The starting design is an 80-residue helical minibinder that lies against a mostly helical face of its target, a putative quinol monooxygenase from Methylococcaceae.

Target sequence: MIELHLLIHLPRRQKRTVLAAFQSLAKWARAEHGCISVELFVAASDPGCLCYVETWKSEAELRQMIRSRHFSQLIALMECASKAPACEFRIIEQTYGLELAAQVRAHRAAEQRLAPGRRPSVGMIFSDNDFNYTNEENKP

Starting design: MSAKEFRKIRRKFAIEGLEELQEKLENSNDDEKLDEAIEEFFDKIERKFEKIDEDFFFSGTIEILSEFPLDIAEFFEEEE

This is the structural model for those sequences.
């Protein structure tokens, strides 16, 4: 899995407008072949700071997205930023749940029962993408 | 034309489009019109980018942005 991770500072006068455009891009990207998820987070200390995260199935599908209109539209939103955005492509090889922490603290669980690949992508819970955090169904 | 000048033009188009979109959203109470307005915003910006972004421009924008995470407008010229 490969993650596009975009950290962007929304312009103060058009913050809501740019966020709505990101929400539309997220909705459209979720329908694309090879897109696993798209999630949006705002910084708790700075609601003008958006973290926009797309997860893609493989390098091949990521490369197709980068050549597509979708990425051109992401670039257009990056041009609207009030500061230089930070865009990263992260390779996700494995994901572990709280079993990893339990195993590290007890040593026996870590050596026997590591279960990769079940953690939500980042911090805020759930699968749907018009962001907001958590309530139930949070799995530690 | 330099990479810095191209970046300024793209940013100008993006900001102008954003201001138009914001005005539409402020004058509309229809959530279904929201998606249409955002599609029009992107369509208009993409057409403007194509007019100034021959194959060279579009291909190079991604690399320039990824090389200059701070002040992108200031770094376009320097890194070439």
């Amino acid at each position: 899995m490969i993650e596009l991770h975009l950290l962007i500072h929304l312009p103060r006068r058009q913050k809501r407008t740019v966020l709505a455009a990101f929400q539309s891009l997220a909705k459209w990207a979720r329908a694309e072949h090879g897109c696993i998820s798209v999630e949006l987070f705002v910084a708790a200390s700075d609601p003008g700071c958006l973290c926009y995260v797309e997860t893609w199935k493989s390098e091949a599908e990521l490369r197709q997205m980068i050549r597509s209109r979708h990425f051109s539209q992401l670039i257009a939103l990056m041009e609207c930023a009030s500061k230089a955005p930070a865009c990263e492509f992260r390779i996700i090889e494995q994901t572990y749940g709280l079993e990893l922490a339990a195993q590290v603290r007890a040593h026996r669980a870590a050596e026997q029962r590591l279960a990769p690949g079940r953690r939500p992508s980042v911090g805020m819970i759930f699968s749907d993408n018009d962001f907001n955090y958590t309530n139930e169904e949070n799995k530690p | 034309m330099s990479a810095k000048e191209f970046r300024k033009i793209r940013r100008k188009f993006a900001i102008e489009g954003l201001e138009e979109l914001q005005e539409k959203l402020e004058n509309s109470n229809d959530d279904e019109k929201l998606d249409e307005a955002i599609e029009e915003f992107f369509d208009k910006i993409e057409r403007k980018f194509e007019k100034i972004d021959e194959d060279f421009f579009f291909s190079g924008t991604i690399e320039i942005l990824s090389e200059f995470p701070l002040d992108i407008a200031e770094f376009f010229e320097e890194e070439e």

Binder helix 1 runs past the target's Gln14, Thr17, Glu79 and Cys80. Helix 2 lies along target residues Ala20 to Trp28 and Arg69 to Leu77, and helix 3 reaches the target's Ile75, Ala84 and Pro85. All structures and binding outcomes here are computed, not measured. Each step changes the baseline, the best binder design so far.

The first step is Asp35→Gln + Phe42→Ser. Asp35 forms a salt bridge with the target's Lys27, and Phe42 rests against target Leu25, Trp28, Gln73 and Leu77. The result is a far poorer predicted binder. The pose shifts, with Gln35 against target Trp28 and Ser42 reaching only Gln73. Losing a large hydrophobic ring is a likely cause, though the salt bridge goes too.

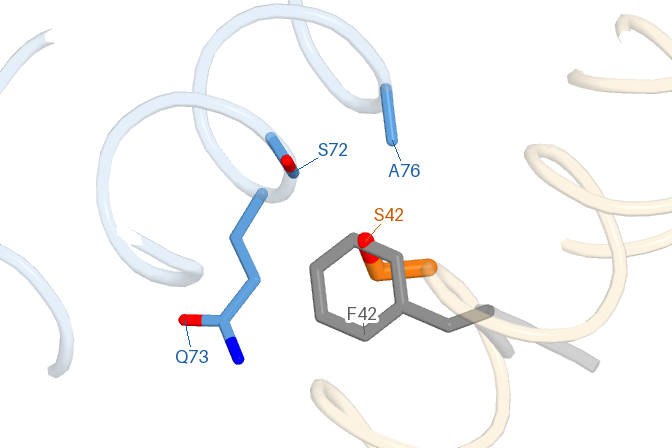
Phe42→Ser near target Ser72, Gln73 and Ala76, with the old binder laid onto the new pose: old side chain gray, new one orange, target blue. These views use one predicted model apiece and draw its polar contacts as dashes; the description keeps to bonds found in a majority of the models.

Next comes Ile38→Tyr + Ile62→Leu. Ile38 sits on the target's Ala20, Ala21 and Ser24, while Ile62 has no lasting contact. The modelled interaction gets much weaker. Tyr38 keeps both alanines and hydrogen-bonds to the backbone of target Thr17, but the binder moves and its Glu39 and Phe42 leave target Trp28. The ring may be too bulky here, although it is not tested alone.

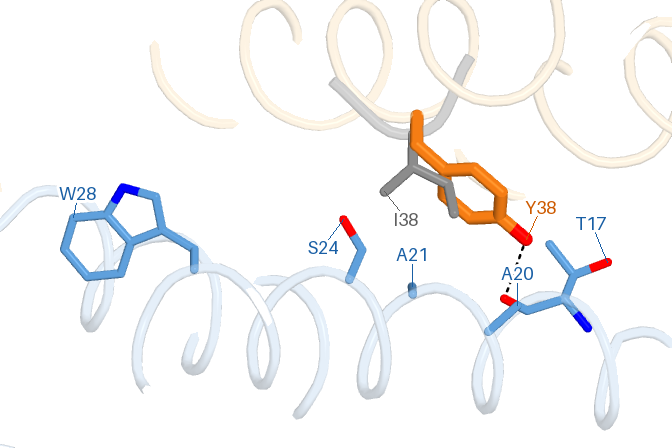
Ile38→Tyr with target Thr17, Ala20, Ala21, Ser24 and Trp28.

Asp35→Glu + Phe42→Arg again replaces the partner of target Lys27 and the ring beside target Leu25 and Leu77. This is a much poorer predicted binder, and it cannot be placed reliably. Since Glu35 keeps the negative charge, suspicion falls mainly on putting arginine into a largely hydrophobic site.

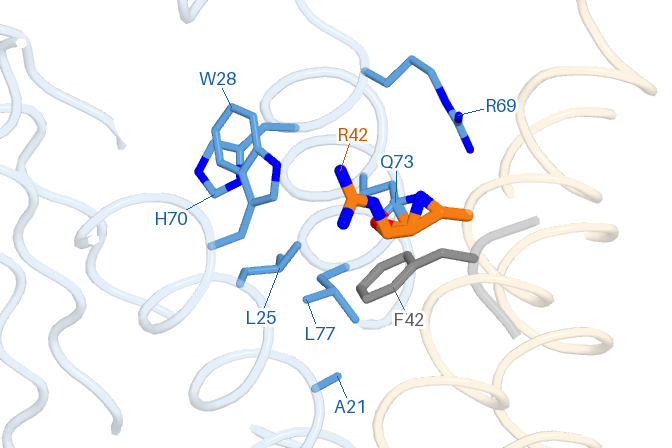
Phe42→Arg among target residues including Leu25, Trp28, Gln73 and Leu77.

In Glu39→Met + Phe58→Asn, the glutamate lies on the target's Trp28 and the phenylalanine has no regular partner. The modelled interaction gets stronger, and both changes enter the baseline. Met39 stays on the tryptophan, while an altered pose brings binder Ile38 onto it too and binder Phe49 onto target Glu79. Methionine plausibly suits an aromatic face better than a carboxylate does, but Asn58, still out of contact, may contribute.

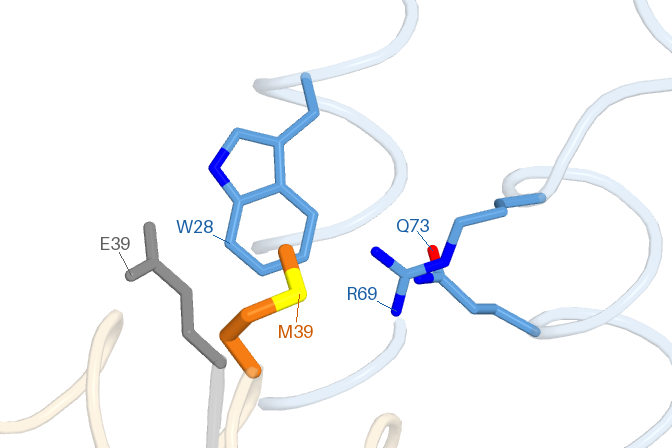
Glu39→Met with target Trp28, Arg69 and Gln73.

Ala14→Thr enlarges a residue that only grazes the target's Ala76, Glu79 and Cys80. Predicted binding is about the same, so the baseline stands. Thr14 meets target Cys80 and, as the pose moves, binder Leu65 gains target Ile75 while binder Phe49 loses Ala76 and Glu79. These effects may cancel.

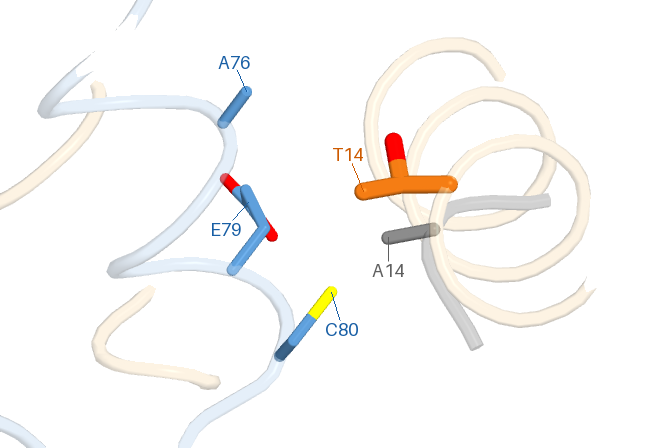
Ala14→Thr with target Ala76, Glu79 and Cys80.

Glu79→Asp shortens a helix 3 side chain of the binder that makes no consistent target contact. The modelled interaction is essentially unchanged, and the change is not kept. Asp79 also stays clear of the target and keeps the charge, which may be why little happens beyond binder Pro69 meeting target Ile75.

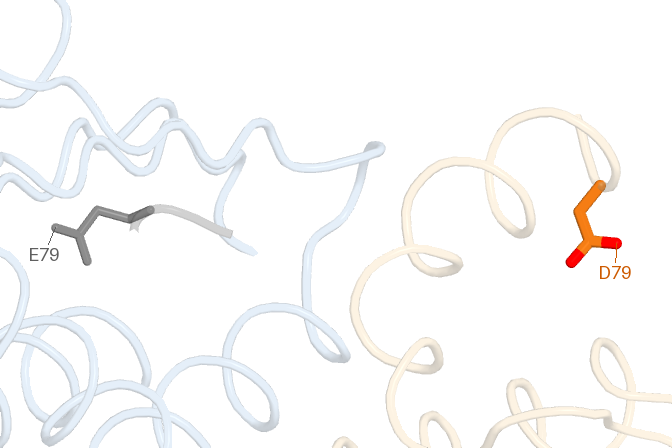
Binder Glu79→Asp, old binder laid onto the new pose, with no target residue close enough to draw.

Glu19→Val + Asp43→Glu alters a residue that brushes the target's Gln14 and one salt-bridged to its Arg69. The design is neither a better nor a poorer predicted binder, and the baseline stays. Val19 still just brushes Gln14, and Glu43 scarcely reaches Arg69. That bridge seems dispensable, perhaps because binder Glu46 also pairs with the arginine.

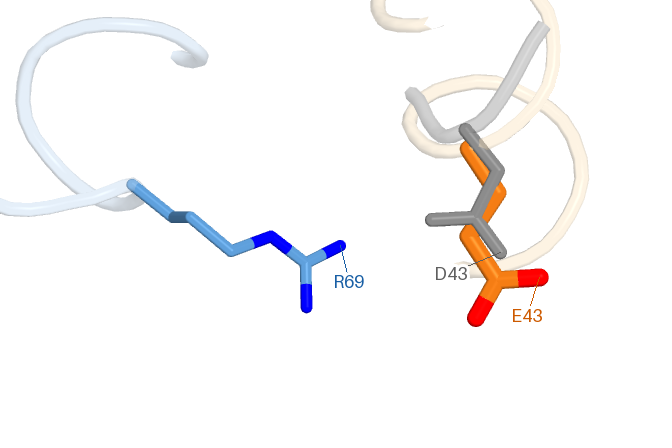
Asp43→Glu with target Arg69.

Ile38→Leu reshapes the side chain that now touches the target's Ala20, Ala21, Ser24 and Trp28. The modelled interaction weakens. Leu38 retains only Ala21, and binder Asp35 loses a hydrogen bond to target Ser24. The two side chains are equal in size, so isoleucine's branch near the backbone probably provides the fit.

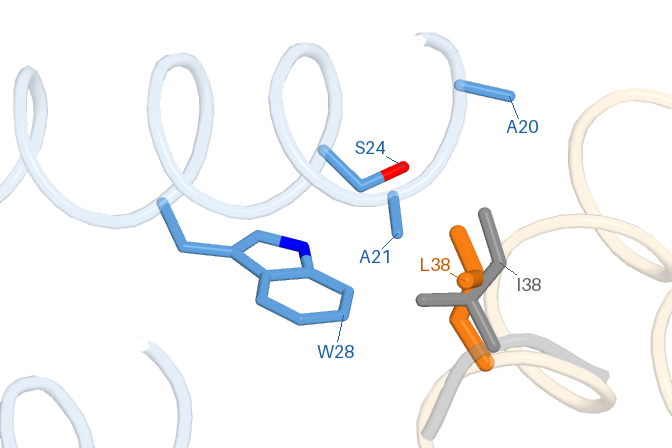
Ile38→Leu with target Ala20, Ala21, Ser24 and Trp28.

Glu79→Val removes the charge from the binder's non-contacting position 79. This is a better predicted binder and becomes the baseline. Val79 has no steady contact either, but binder Arg11 now lies against target Cys80 and binder Glu46 against target Arg69, while Phe49 leaves the target's Glu79. The effect appears indirect, and the contacts do not reveal its cause.

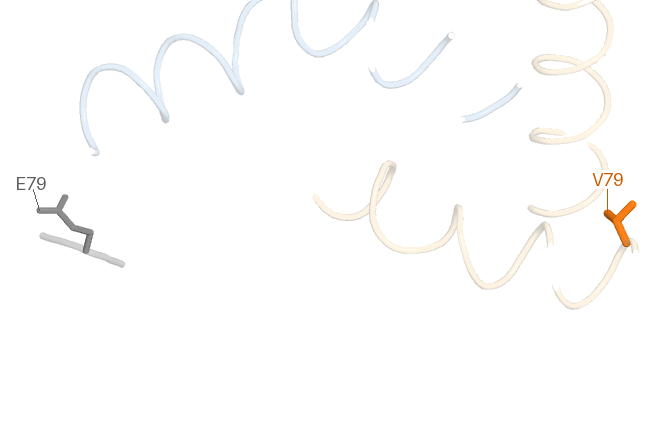
Binder Glu79→Val, old binder laid onto the new pose, with no target residue within drawing range.

Glu19→Asp shortens the acid at the fringe of the target's Gln14. The modelled interaction gets weaker. Asp19 nevertheless gains a salt bridge to target Arg13 and a hydrogen bond to Gln14, while binder Arg11 comes off target Cys80. Exposed polar pairs often add little because water competes for them, and these may not repay the lost packing.

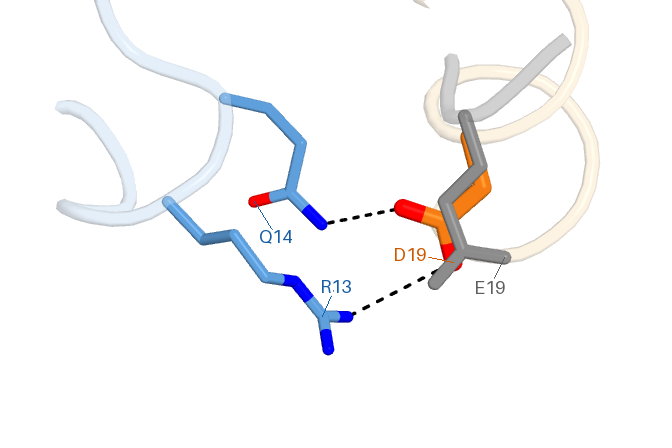
Glu19→Asp with target Arg13 and Gln14.

Phe42→Gln + Phe76→Leu replaces two rings, the first on target Leu25, Trp28, Gln73 and Leu77, the second on target Ala81, Lys83, Ala84 and Pro85. A far poorer predicted binder results, with no dependable pose. This fits a need for a hydrophobic ring at 42, though the share due to Leu76 is unknown.

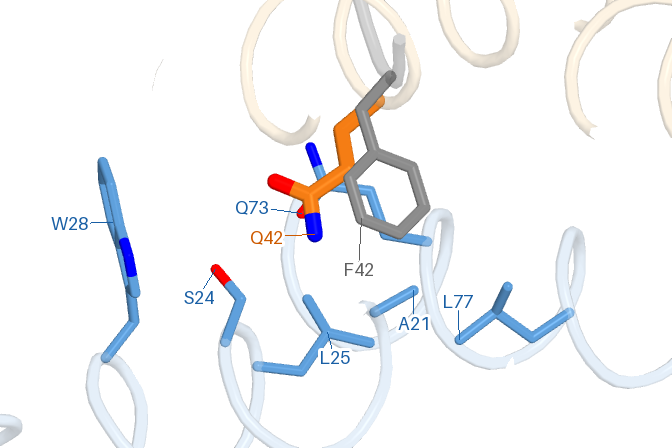
Phe42→Gln among target residues including Leu25, Trp28, Gln73 and Leu77.

In Ala14→Thr + Ile72→Val, the alanine lightly touches target Ala76 and Cys80, and the isoleucine rests on target Met78 and Pro85. The modelled interaction is weaker. Thr14 packs against both its neighbours, but Val72 trades its partners for target Phe89. As Thr14 alone was neutral on an earlier baseline, the shorter Val72 is the likelier cause.

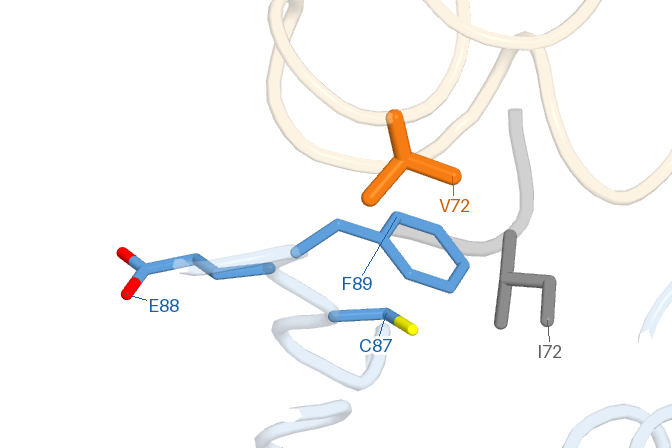
Ile72→Val near target Cys87, Glu88 and Phe89, old binder laid onto the new pose.

Pro69→Glu replaces a helix 3 residue lying on the target's Ile75. It gives a poorer predicted binder. Glu69 finds no stable partner, and the packing of binder Arg11 on target Cys80 and binder Glu46 on target Arg69 disappears. A charged side chain probably cannot replace proline's small nonpolar contact.

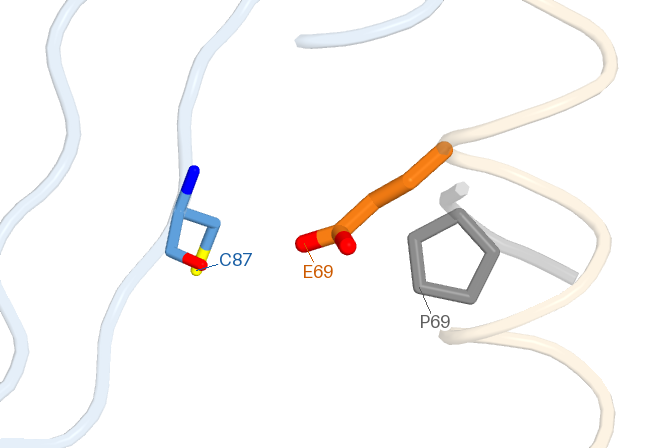
Pro69→Glu near target Cys87, old binder laid onto the new pose.

Ile15→Leu + Glu80→Gln changes a residue that just reaches target Cys80 and the binder's last residue, which has no persistent contact. The modelled interaction gets weaker. Leu15 settles on Cys80 and Gln80 stays free, but the pose shifts, and binder Arg11, Ile72 and Phe76 lose target Cys80, Pro85 and Ala81 respectively. One local gain seems to come with wider loosening.

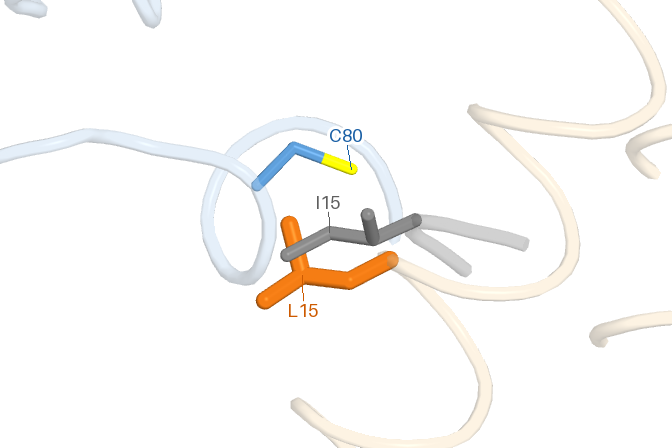
Ile15→Leu with target Cys80.

Val79→Asn + Glu80→Gln alters the binder's last two residues, neither in steady contact with the target. This is a poorer predicted binder. Neither new amide engages the target, yet binder Arg7 loses its salt bridge to target Glu79, and Arg11 and Glu46 lose packing. How the tail causes this is unclear.

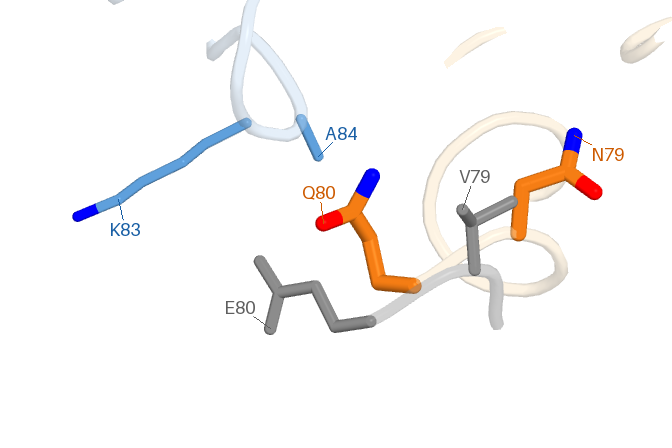
Val79→Asn + Glu80→Gln near target Lys83 and Ala84, old binder laid onto the new pose.

Ala14→Thr + Glu80→Gln combines the position skimming target Ala76 and Cys80 with the binder's free end. The modelled interaction weakens. Thr14 touches target Cys80, while a shift pulls binder Phe49 off target Ala76 and Ile72 off target Pro85. Every design with Gln80 fares worse, which suggests the terminal acid matters, but that change is never made alone.

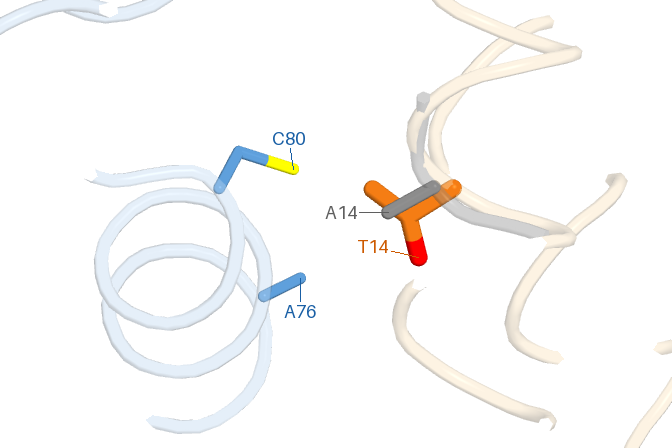
Ala14→Thr with target Ala76 and Cys80.

Ala14→Lys + Met39→Tyr enlarges both the residue grazing target Ala76 and Cys80 and the one on target Trp28. The design is a much poorer predicted binder. Tyr39 stays on Trp28, and Lys14 lies against target Ala76, Glu79 and Cys80, forming a salt bridge with Glu79. The pose moves, however, and binder Arg7 loses its own bridge to that glutamate. Lysine may displace an existing partner, or either larger side chain may crowd the interface.

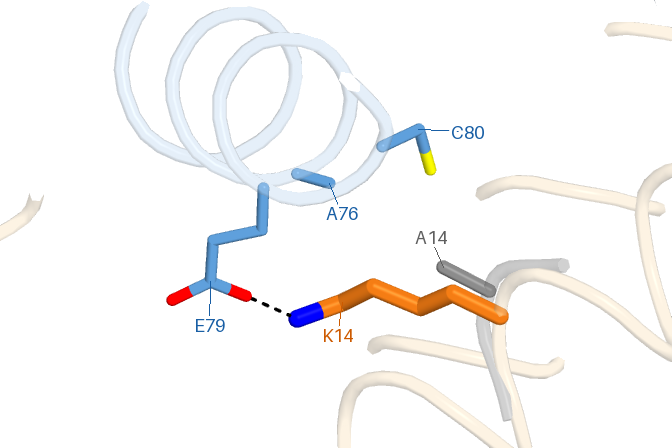
Ala14→Lys with target Ala76, Glu79 and Cys80.

The best design overall carries Glu39→Met + Phe58→Asn + Glu79→Val. It is a far better predicted binder than the start, with a confidently modelled interface.

Final design: MSAKEFRKIRRKFAIEGLEELQEKLENSNDDEKLDEAIMEFFDKIERKFEKIDEDFFNSGTIEILSEFPLDIAEFFEEVE

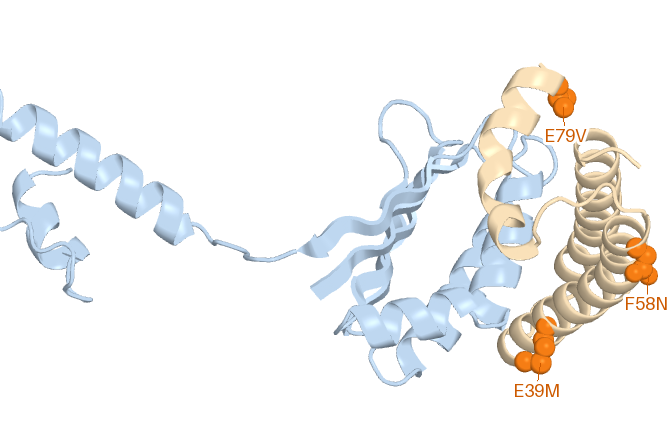
The final complex, target pale blue and binder pale orange, with side chains that differ from the start as orange spheres.

Against this target, the predictions favor a hydrophobic core on binder helix 2: Phe42 against target Leu25, Trp28 and Leu77, β-branched Ile38 over target Ala20 and Ala21, and, less certainly, Met39 on target Trp28. On helix 3 they favor nonpolar Pro69 at target Ile75, and probably Ile72 and Phe76 around target Pro85. Around this core, the best model pairs binder Arg7 and Arg10 with target Glu79, Asp35 with target Lys27, and Glu46 with target Arg69, while Arg11 hydrogen-bonds to the target backbone. Away from the interface, the predictions favor valine over an acid at binder position 79, and tentatively glutamate at 80.

They disfavor polar or charged residues at binder position 42, leucine or tyrosine at 38, glutamate at 69 and aspartate at 19, and show no benefit from enlarging Ala14. A new salt bridge at the edge does not by itself bring stronger predicted binding when existing contacts are lost with it.